# A nanobody on the molybdopterin synthase sulfur carrier subunit: a walk through the mutants

Let's begin with the two chains.

Target, the molybdopterin synthase sulfur carrier subunit from Phycisphaerae: MKVDVLLFAQLADAVGARSLSVDMADGATVDDVMTRLAETHEPIRVMRETIAVALDERYVGEGTRVRDGCTLALIPPVSGG

Binder, the starting nanobody: QVQLVESGGGLVQPGGSLRLSCAASGFPHPPEYMNWYRQVPGQGLEWVTSIELGGGPYYADSVKGRFTVSRDNPKSTVSLQMNSLKPEDTGVYYCMAIDMYYEVRFHWGQGTQVTVSS

Predicted complex (target, then binder):
């Protein structure tokens, strides 16, 4: 199944893209997607513990299952803090 | 109830300027991110710019140097100054807030039309 990924702010700058697409096995969770992205994108791996995640524009736990064509938003903490 | 209301759209000639405003109400705390997106005719929704609470702005390459985003936290408003406008800037401009205080939530405004045409 296909998961669309949106990247924000300094995370998007570090990755060099504002969006990505990943193929995931049926039954994959948000955590599975984040693990896959961290394996292939060092900025995501480095910032993983500080990135907030929203599935289809809403907060979800990492055990939440993703669906085909869903959108996962990766939002770093604000820098001005 | 959270609400975002855009204003300032209109018809302008190529090379002209417009200033959009987004009034935010009903947020218990200032949103961490305020964003502008646009729906360009014949294309999908396109990210234009973001501004952090207390932080710097981010711009799409297509608008860098022409657009300036700013926010006035006491007034709960975000502005987008658009200079050197081109026909390809035509679209419906949406304000979007990302509230991350307790949990991440996205909030959208209704949109304001910008038309750049001679």
């Amino acid at each position: 199944m296909k998961v669309d990924v949106l990247l924000f702010a300094q995370l998007a700058d570090a990755v060099g893209a504002r969006s990505l697409s990943v193929d995931m096995a049926d039954g994959a969770t948000v955590d599975d997607v984040m693990t896959r992205l961290a394996e292939t994108h060092e900025p995501i791996r480095v910032m993983r513990e500080t990135i907030a995640v929203a599935l289809d524009e809403r907060y979800v736990g990492e055990g939440t299952r993703v669906r085909d064509g869903c959108t996962l938003a990766l939002i770093p903490p604000v820098s001005g803090g | 109830q959270v609400q975002l209301v855009e204003s300032g759209g209109g018809l302008v000639q190529p090379g002209g300027s417009l200033r959009l405003s987004c009034a935010a109400s009903g947020f218990p705390h200032p949103p961490e991110y305020m964003n502008w997106y646009r729906q360009v005719p014949g294309q999908g929704l396109e990210w234009v710019t973001s501004i952090e609470l207390g932080g710097g702005p981010y711009y799409a390459d297509s608008v860098k140097g022409r657009f300036t985003v700013s926010r006035d936290n006491p007034k709960s408003t975000v502005s987008l100054q658009m200079n050197s406008l081109k026909p390809e800037d035509t679209g419906v401009y949406y304000c979007m807030a990302i509230d991350m205080y307790y949990e991440v939530r996205f909030h959208w405004g209704q949109g304001t039309q910008v038309t750049v045409s001679s």

Both chains are numbered straight through from their first residue, so the nanobody positions do not follow an antibody scheme. This target belongs to a family of small proteins that carry sulfur on their C-terminal end for molybdenum cofactor synthesis.

Everything you'll hear is computed: the complexes are models, and each verdict on binding is a prediction drawn from how the modelled interface scored, not a measurement.

Now the site. On the target, F8, A54 and I75 sat on strands and offered a greasy patch. Next to it ran the loop E57, R58 and Y59. On another side lay A9, Q10 and D13, and beyond I75 came the tail segment P76 to S79.

The nanobody met the greasy patch with CDR3. I98 packed against F8 and I75, M100 against I75, and V104 against A54. F106 packed against F8, E57 and I75. The backbones of V104 and F106 also hydrogen-bonded to those of Y59 and E57. CDR1 and CDR2 handled the rest: Y33 reached A9, I75 and V78 and bonded to the backbone of P76, Y58 covered A9 and D13 and bonded to Q10, and E32 and E52 touched V78. E52 also bonded to S79. From the framework, W47 lay on R18 and W108 bonded to E57.

Each mutant was built on the incumbent, the best design so far. At the outset, that was the starting nanobody.

## 1. I98->V and F106->H

The first mutant carried two CDR3 replacements, I98->V and F106->H, and the pair is expected to reduce affinity greatly. The incumbent stayed.

In the incumbent, I98 and F106 both lay on F8 and I75, and F106 also covered E57. The model gave no dependable placement for the mutant, so its new contacts can't be read. Valine is smaller than isoleucine and histidine is more polar than phenylalanine, so a weaker greasy contact is a fair inference. Which replacement did the harm, this mutant can't say.

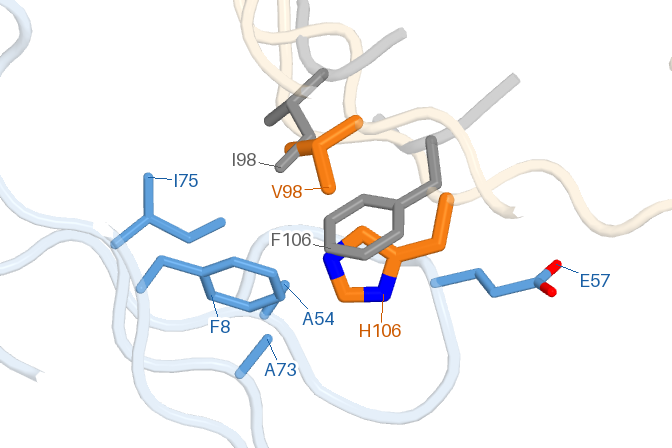
Close-up of I98->V and F106->H, with the old side chains in gray, the new ones in orange and target residues F8, A54, E57, A73 and I75 in blue. These views use one predicted model apiece and draw its polar contacts as dashes; some don't hold up in repeat predictions, and the text doesn't count them.

## 2. Y33->L, E52->Y and Y58->S

Next came three replacements across CDR1 and CDR2: Y33->L, E52->Y and Y58->S. Together they are expected to reduce affinity by a wide margin, and the incumbent was kept.

Look at what was at stake. Y33 packed on A9, I75 and V78 and bonded to the backbone of P76. E52 touched V78 and bonded to S79 through both its side chain and its backbone. Y58 covered A9 and D13 and bonded to Q10. Again the mutant had no trustworthy pose. Leucine and serine both lack tyrosine's aromatic ring, which may have cost contact around A9, but the three effects can't be separated.

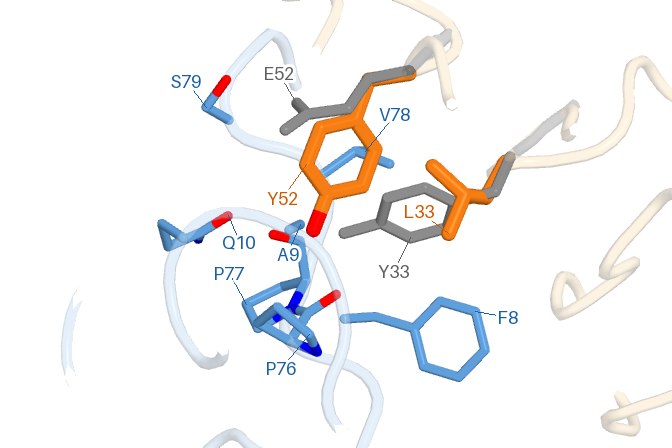
Close-up of Y33->L and E52->Y, with the mutant laid onto the earlier design's pose and target residues F8, A9, Q10, P76, P77, V78 and S79 shown.

## 3. E52->D and G54->N

Two CDR2 replacements followed, E52->D and G54->N. This mutant is expected to enhance affinity, and it became the incumbent.

The contacts were traded rather than simply added. D52 still touched V78 but gave up the bonds E52 had made to S79. Meanwhile position 54, where glycine had only grazed G80, now held an asparagine whose side chain bonded to the backbone of S79. The likely reading is that a polar side chain at 54 took over the hold on S79, though the two replacements arrived together and share the result.

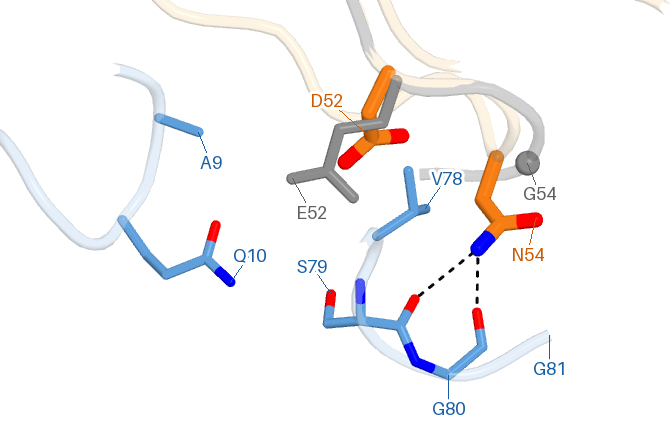
Close-up of E52->D and G54->N, with target residues A9, Q10, V78, S79, G80 and G81 shown.

## 4. E32->Y and L53->H

Here the replacements were E32->Y in CDR1 and L53->H in CDR2. The prediction was a large loss: the mutant is expected to reduce affinity strongly, so the incumbent held its place.

Both original residues packed on the target's V78, one from each loop. With the replacements in, the model no longer settled on a reliable arrangement. Histidine is more polar than leucine and perhaps a poorer neighbor for a valine. The part played by tyrosine at 32 stays open.

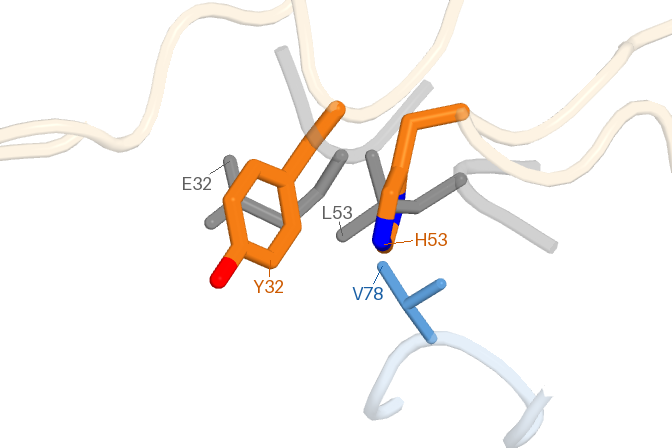
Close-up of E32->Y and L53->H, with target residue V78 shown.

## 5. N54->D

Now a single replacement, N54->D, on the incumbent's new asparagine. It is expected to reduce affinity, plainly though not drastically, and was not carried forward.

N54 had bonded to the backbone of S79. D54 only brushed V78, S79 and G80, and that bond was gone. The two side chains are close in size, so the likelier culprit is the exchange of a neutral amide for a negative charge.

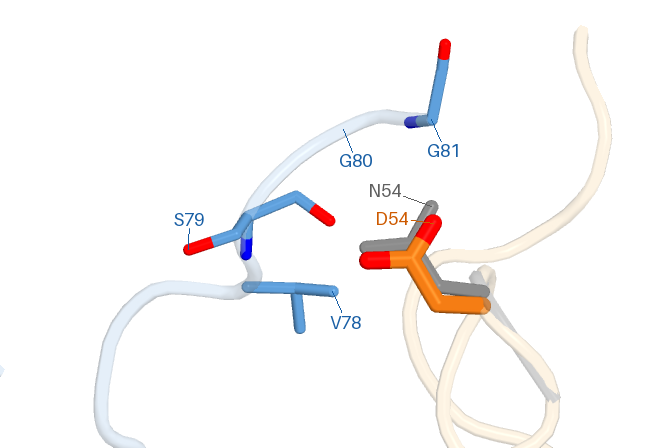
Close-up of N54->D, with target residues V78, S79, G80 and G81 shown.

## 6. N35->Q and I98->P

This mutant combined N35->Q in CDR1 with I98->P in CDR3. A steep drop was predicted, with the pair expected to reduce affinity far below the incumbent, which remained in place.

N35 had little to lose, since it only skimmed F8. I98 packed on F8. The mutant's pose was too uncertain to interpret. Proline restricts the backbone and is more compact than isoleucine, so it may have disturbed CDR3, but the glutamine came along too and can't be cleared.

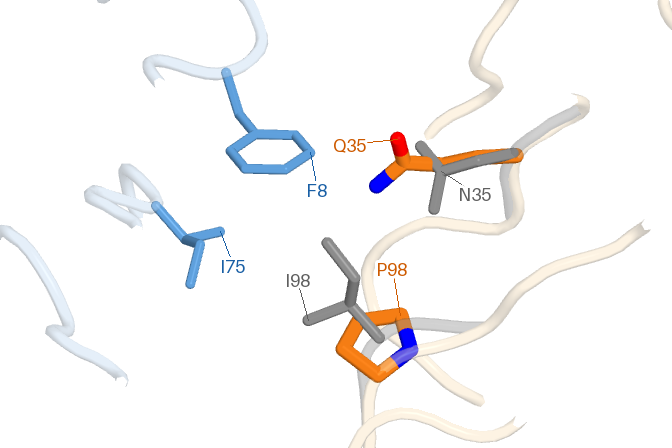
Close-up of N35->Q and I98->P, with the mutant laid onto the earlier design's pose and target residues F8 and I75 shown.

## 7. Y58->W and E103->M

Y58->W in CDR2 was paired with E103->M in CDR3, and the mutant is expected to enhance affinity. It took over as the incumbent.

W58 kept the contact with A9 and added a hydrogen bond to D13. M103 stayed packed on Y59, as E103 had been. Elsewhere, the binder's R105 no longer sat close to the target's R58, which removed a clash of like charges. The new bond and the relieved repulsion both fit the prediction, but the model doesn't tell us how to divide the credit.

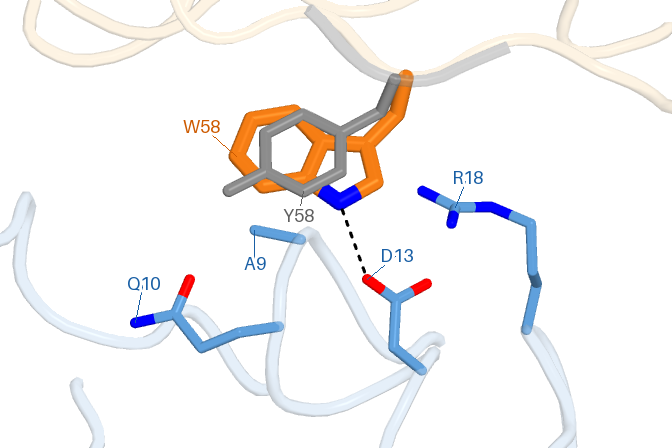
Close-up of Y58->W, with target residues A9, Q10, D13 and R18 shown.

## 8. N54->D

The same replacement as before, N54->D, was now made on the newer incumbent. This time it is expected to reduce affinity sharply, a heavier penalty than on the earlier background. The incumbent was unchanged.

N54 was again bonded to the backbone of S79. With aspartate the model offered no pose worth reading, so we can't see what became of that bond. The negative charge remains the simplest suspect, while the contacts don't explain why the loss grew.

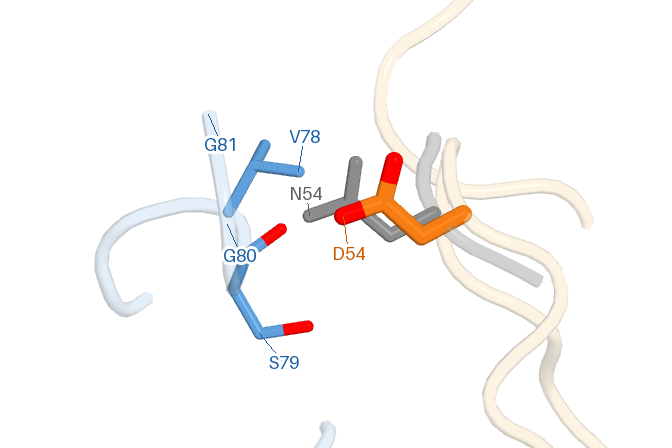
Close-up of N54->D on the newer incumbent, with target residues V78, S79, G80 and G81 shown.

## 9. W58->Y, V104->P and R105->K

Three replacements went in at once: W58->Y, which restored the original tyrosine, plus V104->P and R105->K in CDR3. The set is expected to enhance affinity, and it became the incumbent.

There were losses. Y58 kept A9 but not the bond to D13, P104 dropped V104's packing on A54, and M103 came away from Y59. There were gains as well. K105 now lay along R58, the backbone of D99 bonded to Y59, and M100 packed on P76 and P77. P104 kept its backbone bond with Y59. A resettled CDR3 may account for the improvement, but no single replacement can claim it.

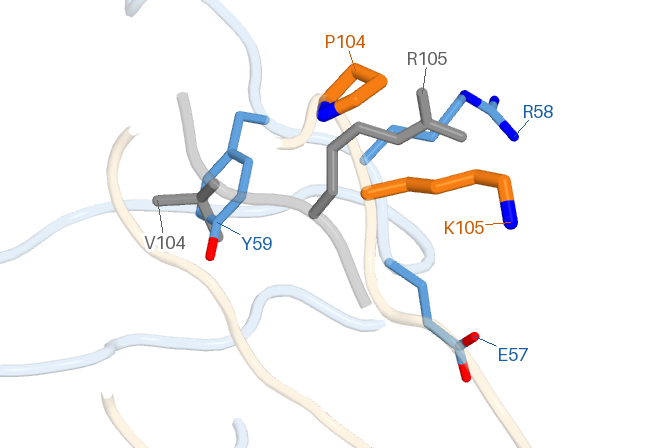
Close-up of V104->P and R105->K, with the old binder laid onto the new pose and target residues E57, R58 and Y59 shown.

## 10. E32->G and L53->I

Back to the pair facing V78, this time as E32->G and L53->I. The mutant is expected to reduce affinity severely, and the incumbent stood.

I53 still packed on V78, whereas G32, with no side chain to offer, hardly reached it. CDR3 shifted too: D99 lost its backbone bond to Y59, and M100 left P76 and P77 for A52 and Y59. Lost contact at 32 is a reasonable part of the explanation, but these changes look modest beside so large a predicted fall.

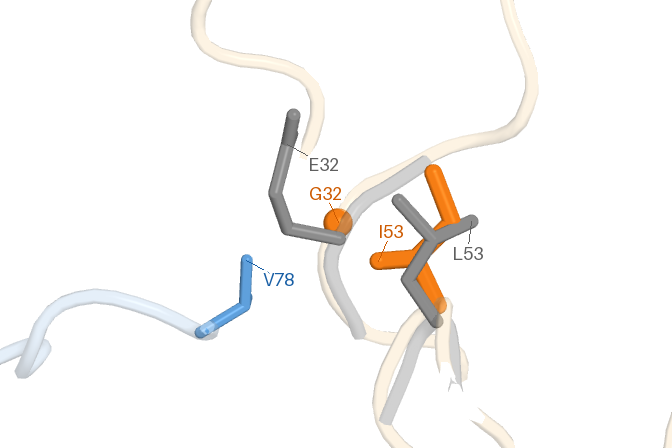
Close-up of E32->G and L53->I, with target residue V78 shown.

## 11. I98->V

I98->V returned, now on its own. It is expected to reduce affinity greatly, and the incumbent was retained.

I98 had been packed on F8 and I75. The valine mutant had no reliable pose, so there is nothing to compare contact by contact. Valine is just as greasy in character but smaller, which suggests that this spot needs reach as well as a nonpolar side chain.

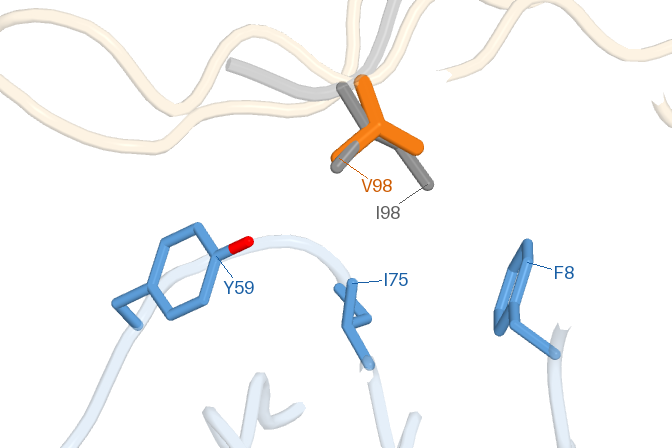
Close-up of I98->V, with target residues F8, Y59 and I75 shown.

## 12. F106->D

Another lone replacement, F106->D, in CDR3. A large decline was predicted: it is expected to reduce affinity far below the incumbent, which was kept.

By this stage F106 packed on A54, E57, Y59, A73 and I75, and its backbone bonded to that of E57. The mutant's placement couldn't be trusted. Aspartate is small and negatively charged, a poor substitute for an aromatic ring on a largely greasy surface, and E57 nearby carries the same charge.

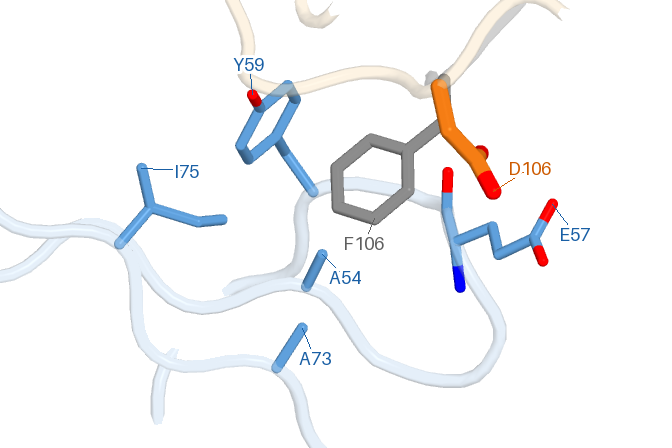
Close-up of F106->D, with the mutant laid onto the earlier design's pose and target residues A54, E57, Y59, A73 and I75 shown.

## 13. Y58->E

At position 58, the replacement was Y58->E. It is expected to reduce affinity by a large amount, so the incumbent was not displaced.

Y58 had been packed on A9. No dependable pose emerged with glutamate. It has no aromatic ring to lay on A9, and that loss is the likeliest reason.

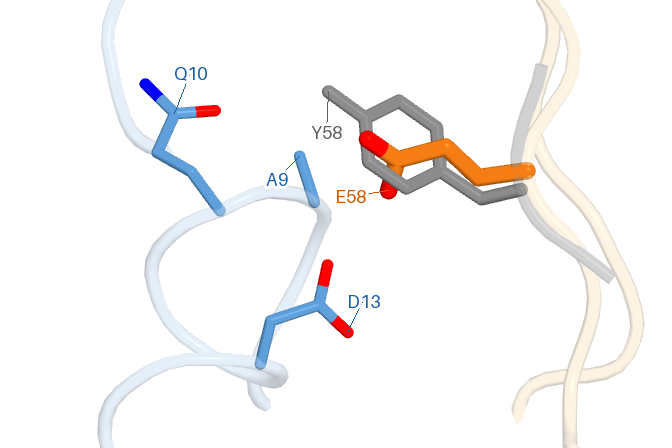
Close-up of Y58->E, with target residues A9, Q10 and D13 shown.

## 14. I98->M

One more replacement at position 98: I98->M. It is expected to enhance affinity, and the mutant became the incumbent.

M98 packed on F8 and I75, just as I98 had. Around it, Y58 regained a bond to Q10, and M100 moved from P76 and P77 to A52 and Y59. Methionine is nonpolar, long and flexible, so it may suit the greasy patch well. Notice that M100 had made the same move in the E32->G and L53->I mutant, so that shift alone doesn't mark a better design.

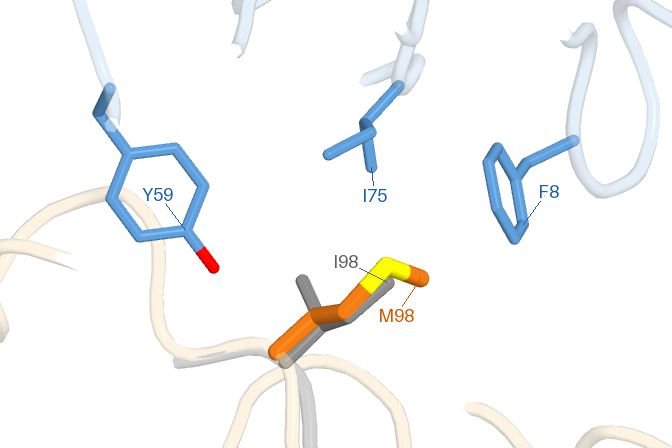
Close-up of I98->M, with target residues F8, Y59 and I75 shown.

## 15. Y33->G and Y58->R

Two tyrosines were changed together, Y33->G and Y58->R. The pair is expected to reduce affinity profoundly, and the incumbent remained.

Y33 had packed on A9, I75 and V78 and bonded to the backbone of P76, while Y58 had packed on A9 and bonded to Q10. The mutant gave no readable pose. Both aromatic rings were gone, which probably stripped cover from A9, but the blame can't be split.

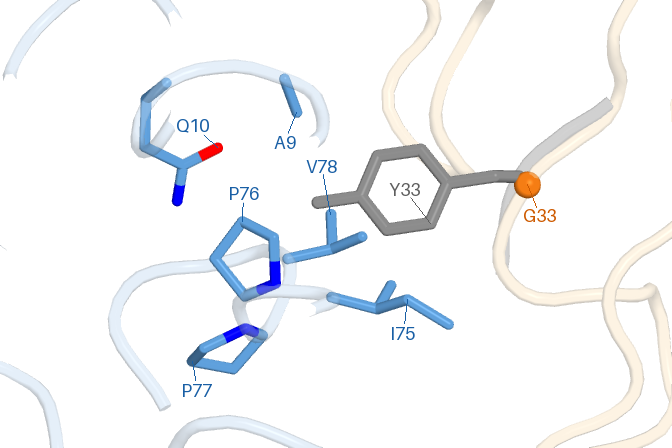
Close-up of Y33->G, with the mutant laid onto the earlier design's pose and target residues A9, Q10, I75, P76, P77 and V78 shown.

## 16. Y58->I and F106->I

In this mutant isoleucine went in twice, as Y58->I and F106->I. It is expected to reduce affinity heavily, and the incumbent was left as it was.

Y58 had held A9 and Q10, and F106 had covered A54, E57, Y59, A73 and I75. Once more the pose was unreliable. Isoleucine is greasy but not aromatic, so greasiness alone was probably not enough, though we can't tell at which of the two positions.

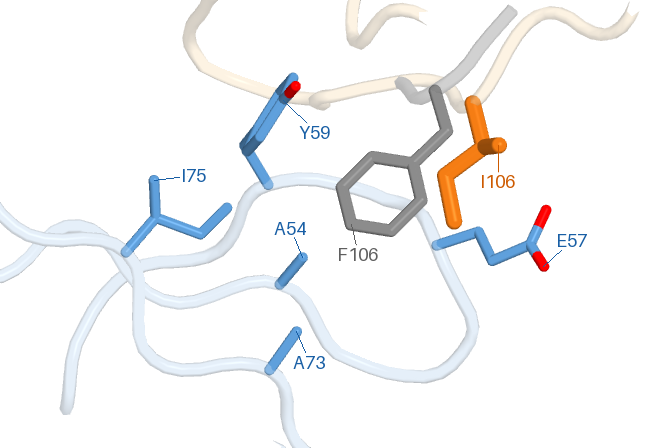
Close-up of F106->I, with the mutant laid onto the earlier design's pose and target residues A54, E57, Y59, A73 and I75 shown.

## The design left standing

The I98->M mutant was the overall best, and it is expected to bind far more strongly than the starting nanobody. It differed from the start by E52->D, G54->N, I98->M, E103->M, V104->P and R105->K.

Final nanobody: QVQLVESGGGLVQPGGSLRLSCAASGFPHPPEYMNWYRQVPGQGLEWVTSIDLNGGPYYADSVKGRFTVSRDNPKSTVSLQMNSLKPEDTGVYYCMAMDMYYMPKFHWGQGTQVTVSS

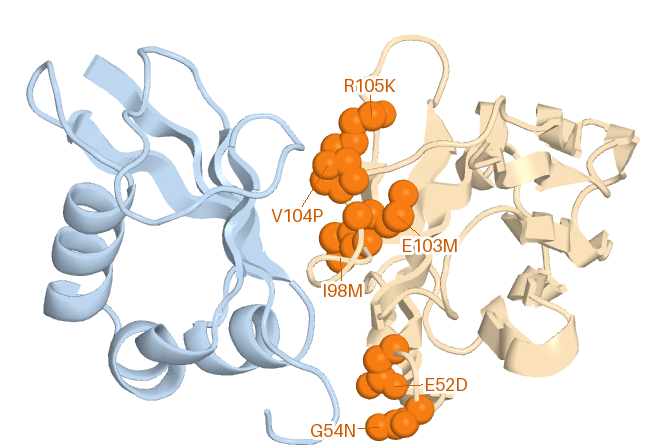
The whole final complex, with the target in pale blue, the binder in pale orange and the side chains that differ from the start as orange spheres.

## What this target wants from a binder

The predictions favor a greasy CDR3 core. Position 98, facing F8 and I75, wants a long nonpolar side chain: methionine was favored over isoleucine, and valine alone was costly. Position 106 wants phenylalanine. Aspartate failed there by itself, and histidine and isoleucine appeared only in losing pairs.

Position 58, over A9, wants an aromatic. Tyrosine and tryptophan both featured in improved designs, and glutamate alone was heavily penalized. Serine, arginine and isoleucine also lost, but always in company. Y33 looks worth keeping for its reach to A9, I75, V78 and P76, though it was never tested alone.

Near the tail, keep E32 and L53 against V78. They were only ever changed together, and both attempts lost badly. At 54, favor asparagine over aspartate, which was predicted to be worse on two backgrounds. The final model no longer shows N54's bond to S79, so its role there is less clear. D52 came in alongside N54 and shares its credit.

M103, P104 and K105 also arrived in groups, so treat them as a set that worked in context. What they left in place is worth protecting: backbone bonds from CDR3 to Y59 and E57, and K105 lying along R58.

Above all, the predictions advise against a negative charge at 54, 58 or 106, and against trimming the side chain at 98.